# Antibody Fv design against a YchJ-like protein

The target was a YchJ-like middle NTF2-like domain-containing protein from Gammaproteobacteria.

Target sequence: MLKEVYCPCTQERLYHNCCQPYHNYTKRPNSAEQLMRSRYSAYALNLIDYIIKTWDPSTCPHFSTNKTHNTQWVKLIINRSWENKATHEAFVDFDAFYEQEGQMHRMHEISRFTKKDGGWLYLDGKVS

Starting Fv, with VH and VL each numbered sequentially: VH: EVQLVQSGAEVKKPGESLKISCKGSGYDFLNSRVGWVRQMPGKGLEWMGVILPGSDVTRYSPSFQGQVTISADKSISTAYLQWSSLKASDTAMYYCARIPLVPSFGFPYDEEFVWGKGTTVTVSS VL: QSVLTQPPSASGTPGQRVTISCSGSSSFDIFTDLYWYQQLPGTAPKLFIYRGDERPSGVPDRFSGSKSGTSASLAISGLRSEDEADYYCAARDRSSGPGVFGTGTKVTVL

Co-folded model of the target and the binder:
């Protein structure tokens, strides 16, 4: 019997056809939105190595004392994404929802991404 | 309590090398930037550069690129500002400052900027 | 690249309101952090305003910040003798290097 696991980033596509190729390093995201989705899924699945490897080193936190693995991410809504080609930056405006003690909480972020060596990296965000 | 303790005052001659220090405590040293600021006598504040000790990444203000070296020793939570050859124009007060790093996805957010008390550097013949 | 221009001085009598401008060469976007620092004579700068209008714990609410377009402003209401100091605005992009300080404003209490 096949075990089907939906990808955290959509809840509509199977993981093996969505973010798993990025997490296994068989594909690279070709847009900031794809990268953002794959990073959200990595957070939901606690794939810390992928989160670090896709983070710009100038802004990446040190994870040895980080406790992000306890957040139960339940939903992602991407509101918009855009690119500034003159600066090689891209942006994703999204809402992420997590459950804590039976209550739904919302986090909003406009994330900024930079393109280096042909690949996108997460740079920073404005959280509200 | 978050603190930055800077090394003591220095009196030097032109051409000498110098390395001054900034020791941080009371916070996660690896997850904050340390910045260096020059204030020449009677003048304003100038950012010199920053380091993120966790990744050892540095960035310099353009006028200081190649003029100084910023580094950190993670094992003792200390950042450094270093000259290979001092000039009289390097006479100034030098501050270090903690600059918070704000991670994404609801990581704890810490906005506390803290400044060291400064290190006076006097370079004269 | 930015230069942040401030008036070199400002003054007021006790109880008055003093406003200090800070003019940039371009608009401040959501990824540009804006700060105001107070520097008392012989001491390190102290952060008084961050994110353009927020105060750290321990800063009196008579200090307020605002921004619009290419300009930022610090207002000191109920001016007191202990407010006599140099004030610097500062800006930096969150991910770029150290940023830039404004030219500084000496506030005198008459």
């Amino acid at each position: 019997m096949l075990k089907e696991v939906y990808c955290p980033c959509t809840q509509e596509r199977l993981y093996h056809n969505c973010c798993q190729p990025y997490h296994n390093y068989t594909k690279r995201p070709n847009s900031a939105e794809q990268l953002m989705r794959s990073r959200y899924s990595a957070y939901a699945l606690n794939l810390i190595d992928y989160i670090i490897k896709t983070w710009d080193p100038s802004t990446c936190p040190h994870f040895s004392t980080n406790k992000t693995h306890n957040t139960q991410w339940v939903k992602l809504i991407i509101n918009r994404s855009w690119e500034n080609k003159a600066t090689h930056e891209a942006f994703v405006d999204f809402d992420a929802f997590y459950e804590q003690e039976g209550q739904m909480h919302r986090m909003h972020e406009i994330s900024r991404f930079t393109k280096k060596d042909g690949g996108w990296l997460y740079l920073d965000g404005k959280v509200s | 309590e978050v603190q930055l303790v800077q090394s003591g005052a220095e009196v030097k001659k032109p051409g000498e090398s110098l390395k001054i220090s900034c020791k941080g405590s009371g916070y996660d040293f690896l997850n904050s930037r340390v910045g260096w600021v020059r204030q020449m006598p009677g003048k304003g504040l100038e950012w010199m550069g920053v380091i993120l000790p966790g990744s050892d990444v540095t960035r310099y203000s353009p006028s200081f690129q190649g003029q100084v070296t910023i580094s950190a020793d993670k094992s003792i939570s200390t950042a450094y500002l270093q000259w290979s050859s001092l000039k009289a124009s390097d006479t100034a007060m030098y501050y270090c400052a903690r600059i918070p790093l704000v991670p994404s996805f609801g990581f704890p957010y810490d906005e506390e900027f803290v400044w060291g008390k400064g290190t006076t550097v006097t370079v004269s013949s | 690249q930015s230069v942040l221009t401030q008036p070199p001085s400002a003054s007021g009598t006790p109880g008055q309101r003093v406003t200090i401008s800070c003019s940039g060469s371009s608009s401040f976007d959501i990824f540009t952090d804006l700060y105001w620092y107070q520097q008392l004579p012989g001491t390190a700068p102290k952060l008084f305003i961050y994110r353009g209008d927020e105060r750290p714990s321990g800063v009196p609410d008579r200090f307020s910040g605002s921004k619009s377009g290419t300009s930022a402003s610090l207002a000191i209401s109920g001016l007191r003798s202990e407010d006599e100091a140099d004030y610097y605005c500062a800006a930096r992009d969150r991910s770029s290097g150290p940023g830039v300080f404004g030219t500084g404003t000496k506030v005198t209490v008459l």

All structures and binding effects described here were computed, not measured.

## Trial 1: VH L101Y

VH L101Y was predicted to leave binding about the same and was not kept. In CDR-H3, leucine had only grazed target P61, whereas tyrosine packed against target T59 and hydrogen-bonded to its backbone. Gains and losses elsewhere, including a lost bond from VH S55 to target P57, may have balanced out.

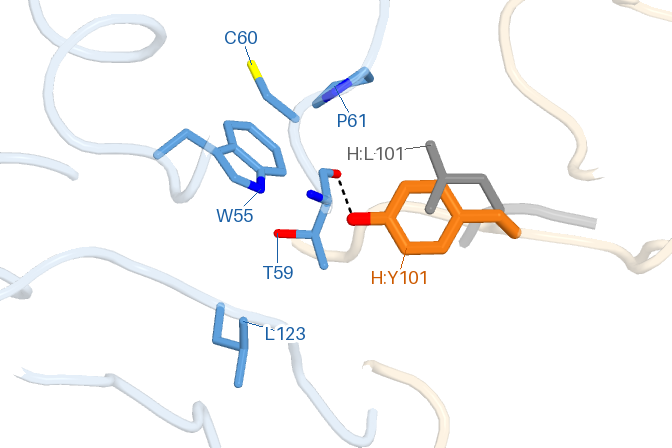
VH L101Y near target T59 and P61, with the old side chain gray, the new one orange and target residues blue. The close-ups each come from a single predicted structure, whose polar contacts are dashed; the discussion ignores those that don't recur across predictions.

## Trial 2: VH L52I and VL D93V

Together, VH L52I and VL D93V were predicted to diminish binding and were dropped. VH position 52, in CDR-H2, shifted from target T59 to S58. In CDR-L3, valine could not replace aspartate's salt bridge to target R112, and VL S95 lost its hydrogen bond to that arginine. This was a plausible cost, though the mutations were not separated.

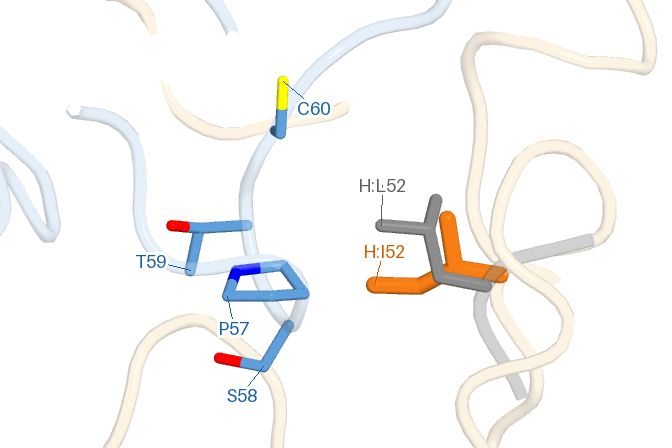
VH L52I beside target S58 and T59.

## Trial 3: VH D28T and VL I30F

The pairing of VH D28T with VL I30F was predicted to destabilize the complex and was discarded. Both CDR1 positions lost steady contact: the VH aspartate had hydrogen-bonded to target T65, and the VL isoleucine had packed against target I110 and K126. VL D29 took over the salt bridge to target R112 from VL D93, apparently without making up the loss.

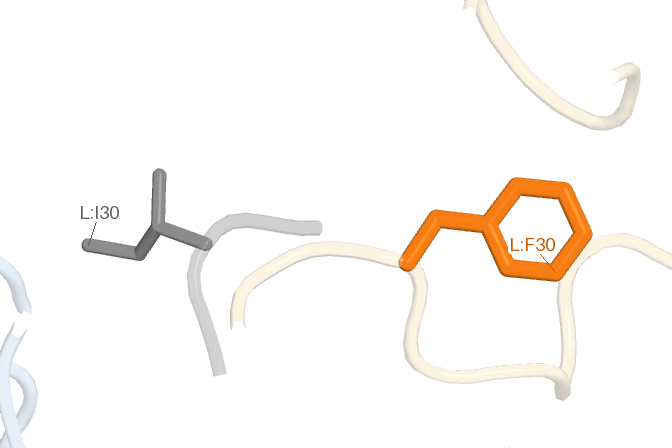
VL I30F, with the old binder laid onto the new pose and no target residue close enough to draw.

## Trial 4: VH N31H and VH F105L

With VH N31H and VH F105L, the Fv was predicted to bind more weakly, and neither was kept. The asparagine had lain against target P61 and H62, bonding to the latter's backbone. The CDR-H3 phenylalanine had occupied a largely aromatic pocket of target Y40, Y43, W73, F94 and M107. The mutant could not be placed reliably, leaving the cause unresolved.

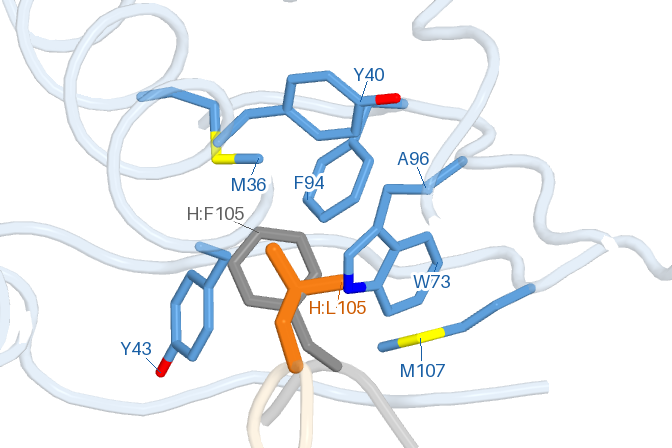
VH F105L among target Y40, Y43, W73, F94 and M107.

## Trial 5: VH F105W and VH G106L

VH F105W with VH G106L was predicted to have little effect on binding, so the starting design stayed. Tryptophan extended the pocket contacts to target M36 and hydrogen-bonded to E109. Leucine reached target Y43 and F63, where glycine had made no steady contact. However, VH F107 left target Y43 and W55, and VH S104 left target Y122, possibly cancelling the gains.

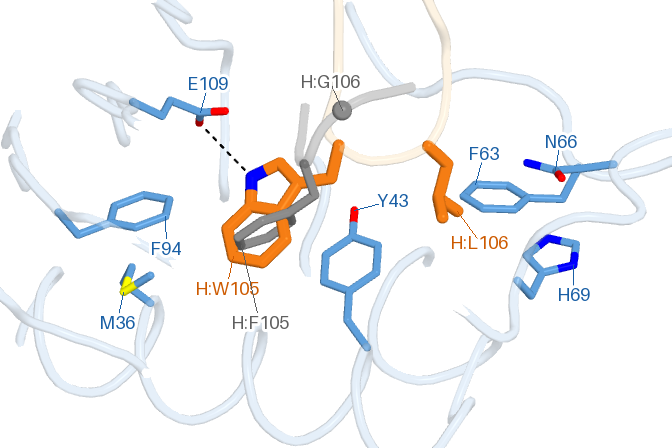
VH F105W and VH G106L near target M36, Y43, F63 and E109.

## Trial 6: VL R94Y

No clear change in binding was predicted for VL R94Y, which was set aside. The CDR-L3 arginine had hydrogen-bonded to the backbone of target G125 and packed against the like-charged K126. Tyrosine removed that charge, lay along target D124 to K126 and hydrogen-bonded to K126, apparently an even exchange.

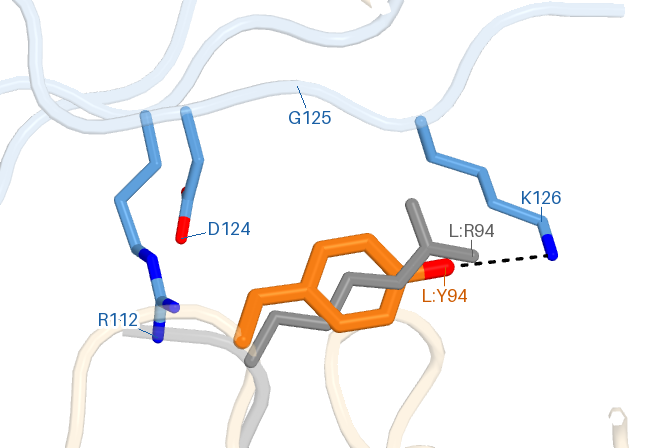
VL R94Y beside target D124, G125 and K126.

## Trial 7: VH N31H and VL S95H

Combining VH N31H and VL S95H was predicted to diminish binding sharply, and both were dropped. The asparagine had bonded to the backbone of target H62, while the CDR-L3 serine had hydrogen-bonded to target R112 and touched L123. Either histidine might have been too bulky, but no dependable pose emerged to show this.

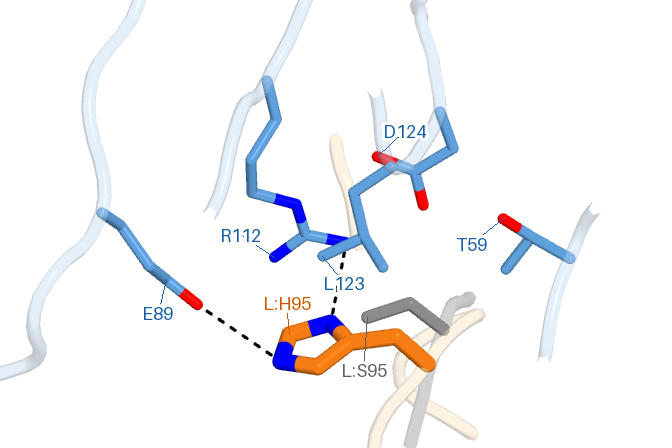
VL S95H near target E89, R112 and L123.

## Trial 8: VL R94A

VL R94A was predicted to boost binding and gave the best design so far. Alanine gave up arginine's contacts with target G125 and K126 and only brushed T59, R112 and D124, while VL F31 gained packing against target D124. Tyrosine had also removed the positive charge without benefit, so small size probably mattered, perhaps by letting neighboring residues settle closer.

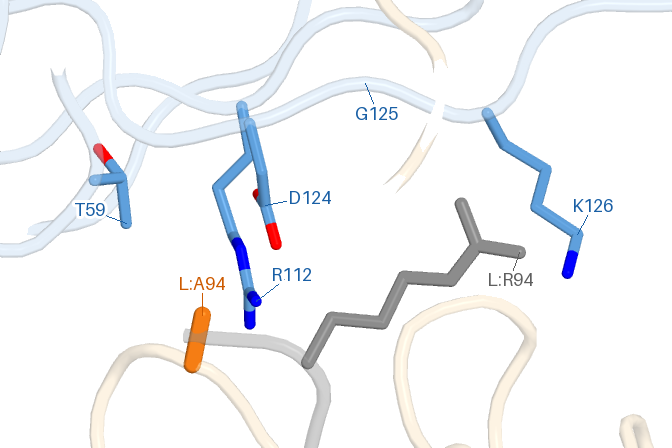
VL R94A near target R112, D124 and K126.

## Trial 9: VH F107Y

VH F107Y was predicted to bind about as tightly as the best design so far and was not adopted. The CDR-H3 phenylalanine had packed against target Y43, W55, F63 and H69, but tyrosine retained only H69. Those lost contacts may have mattered little, or been offset by new packing from VH S55 and VL I30.

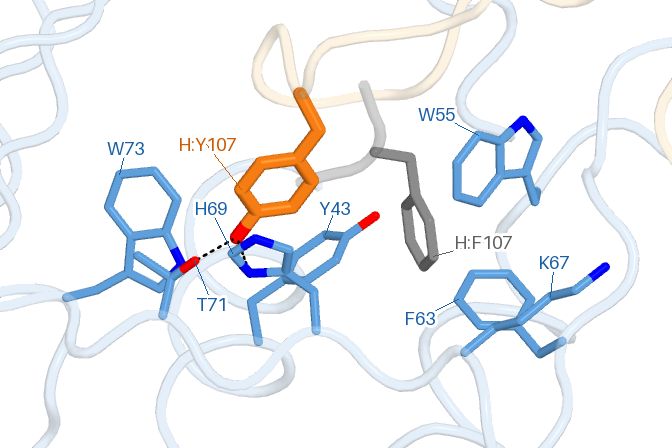
VH F107Y near target Y43, W55, F63 and H69.

## Trial 10: VH V57E

The complex was predicted to be about equally stable with VH V57E, which was not kept. Glutamate packed against target P57 and S58 as valine had, suggesting that this CDR-H2 position tolerated a charge without profiting from it.

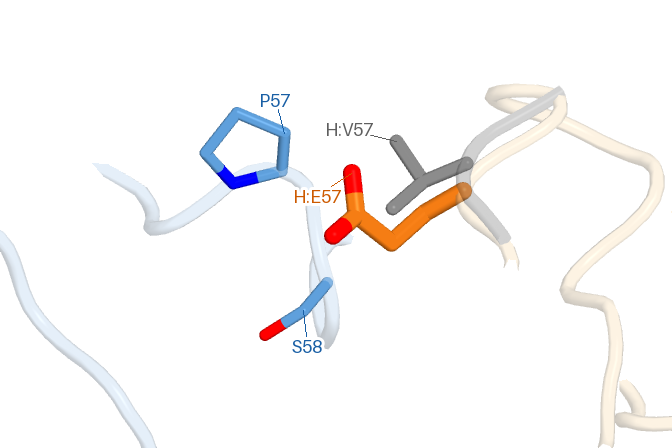
VH V57E beside target P57 and S58.

## Trial 11: VH R59Q and VH F105W

VH R59Q and VH F105W were together predicted to stabilize the complex, and both joined VL R94A in the best design so far. In CDR-H2, glutamine gave up arginine's hydrogen bond to target S58 but removed a positive charge near target K116. Tryptophan reached target M36 in the aromatic pocket, although backbone bonds to target Y43 and E109 were lost. Reduced repulsion, fuller packing or both could have explained the gain.

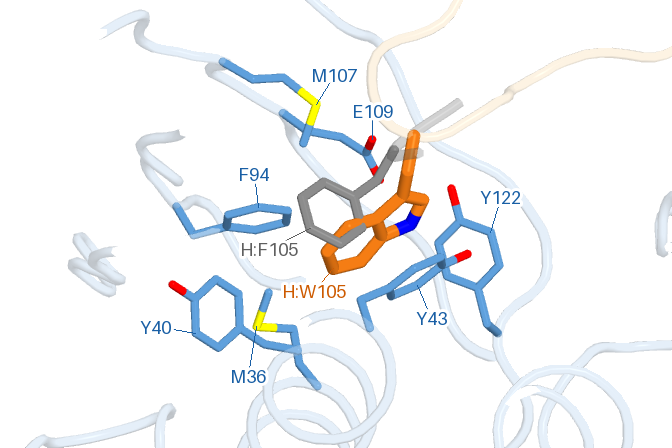
VH F105W among target M36, Y40, Y43, F94 and M107.

## Trial 12: VH G54E

VH G54E was predicted to diminish binding and was discarded. Glutamate packed against target H62, which glycine had scarcely reached, and VH S104 gained a hydrogen bond to target Y122. These contacts did not explain the decline; the CDR-H2 loop may have needed glycine's backbone freedom.

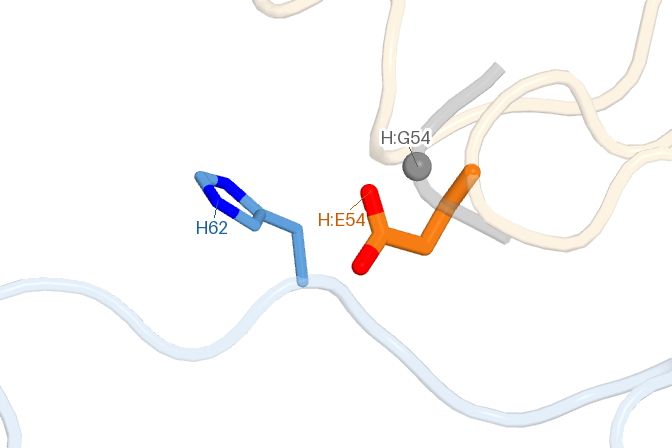
VH G54E beside target H62.

## Trial 13: VL I30Y and VL S95Y

An Fv carrying VL I30Y and VL S95Y was predicted to bind far more weakly and was dropped. Isoleucine had packed against target I110 and K126, and serine had sat lightly against target E89, R112 and L123. Crowding by either ring was possible, but the pose was too uncertain to tell.

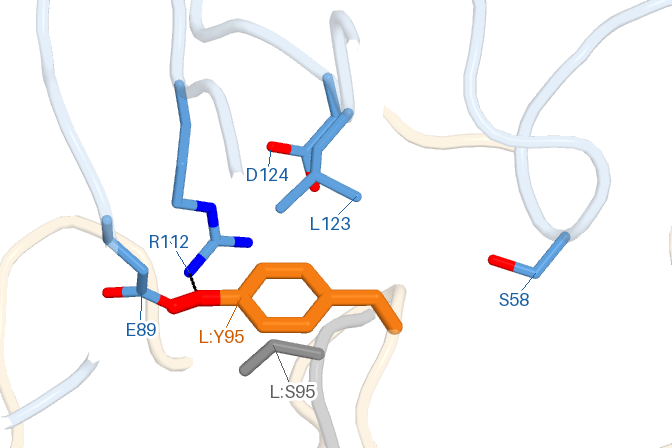
VL S95Y near target E89, R112 and L123.

## Trial 14: VL S95F

On its own, VL S95F was predicted to destabilize the complex severely and was not kept. Phenylalanine packed against target T114 and L123, replacing serine's light contacts. Histidine and tyrosine here had also accompanied large predicted losses, suggesting that a ring fitted poorly beside this target strand.

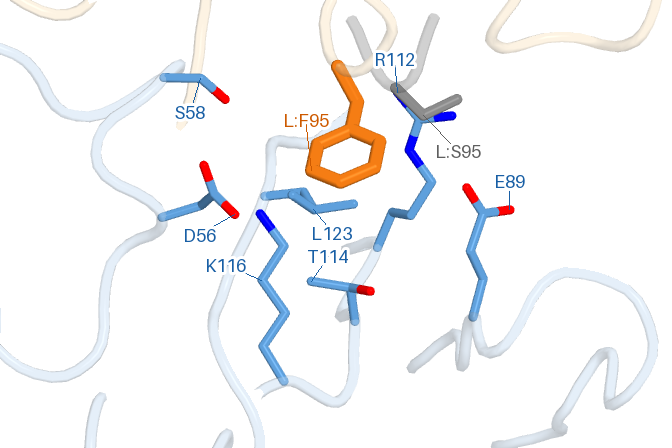
VL S95F near target R112, T114 and L123.

## Trial 15: VL D93P

VL D93P was predicted to diminish binding greatly and was discarded. Proline lost aspartate's salt bridge to target R112 and made no steady contact of its own. As with valine in trial 2, the missing charge was a likely cost, and proline may also have distorted CDR-L3.

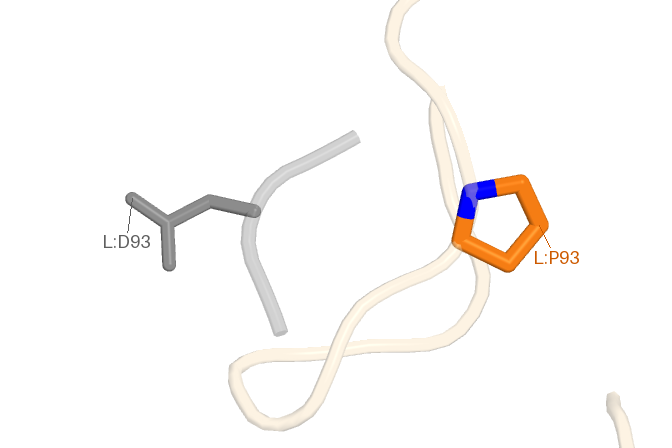
VL D93P, with the old binder laid onto the new pose and no target residue close enough to draw.

## Trial 16: VH W105F

The reversion VH W105F was predicted to bind more weakly, so tryptophan stayed. Phenylalanine lost target M36 and Y40, despite regaining a backbone bond to E109. This isolated a benefit of tryptophan alongside VH Q59, probably from filling the pocket better. Its neutral result in trial 5 may have reflected the accompanying VH G106L or other background differences.

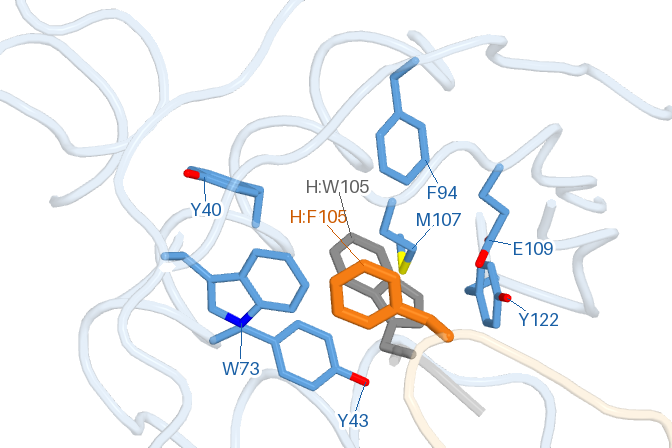
VH W105F among target Y40, Y43, W73, F94 and M107.

## Final design

The best design overall carried VH R59Q, VH F105W and VL R94A. It was predicted to bind far more tightly than the starting Fv, with moderate confidence in the modelled interface.

Final sequence: VH: EVQLVQSGAEVKKPGESLKISCKGSGYDFLNSRVGWVRQMPGKGLEWMGVILPGSDVTQYSPSFQGQVTISADKSISTAYLQWSSLKASDTAMYYCARIPLVPSWGFPYDEEFVWGKGTTVTVSS VL: QSVLTQPPSASGTPGQRVTISCSGSSSFDIFTDLYWYQQLPGTAPKLFIYRGDERPSGVPDRFSGSKSGTSASLAISGLRSEDEADYYCAARDASSGPGVFGTGTKVTVL

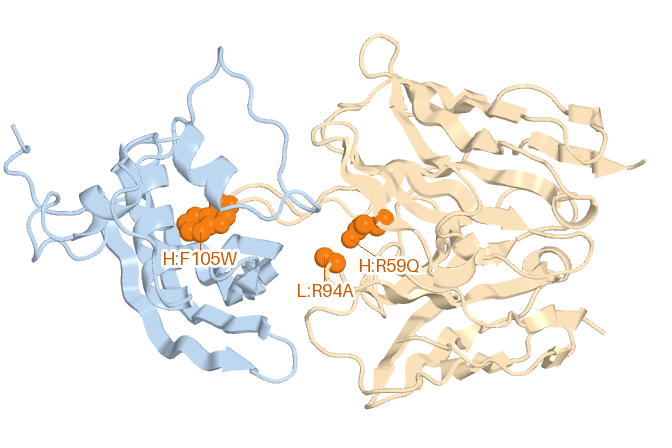
The whole final complex, with the target pale blue, the Fv pale orange and the mutated side chains as orange spheres.

## What the predictions favored

The predictions favored a large aromatic, preferably tryptophan, at VH 105 in the pocket of target M36, Y40, Y43, W73, F94 and M107. They also favored aspartate at VL 93 opposite target R112, flanked by small residues: alanine at VL 94 and serine at VL 95. Glycine was preferred to glutamate at VH 54, while glutamine at VH 59 was never tested alone.

The final interface also rested on VL I30 and F31 packing around target I110 and K126, a salt bridge from VL D33 to target K126, and VH L30, N31, L52, S55, V57 and L101 along target P57 to H62. Mutations at VH 31 and VL 30 fared poorly, though only in pairs.

The clearest things to avoid were a ring at VL 95 and proline at VL 93. Added contacts alone were a poor guide to predicted binding.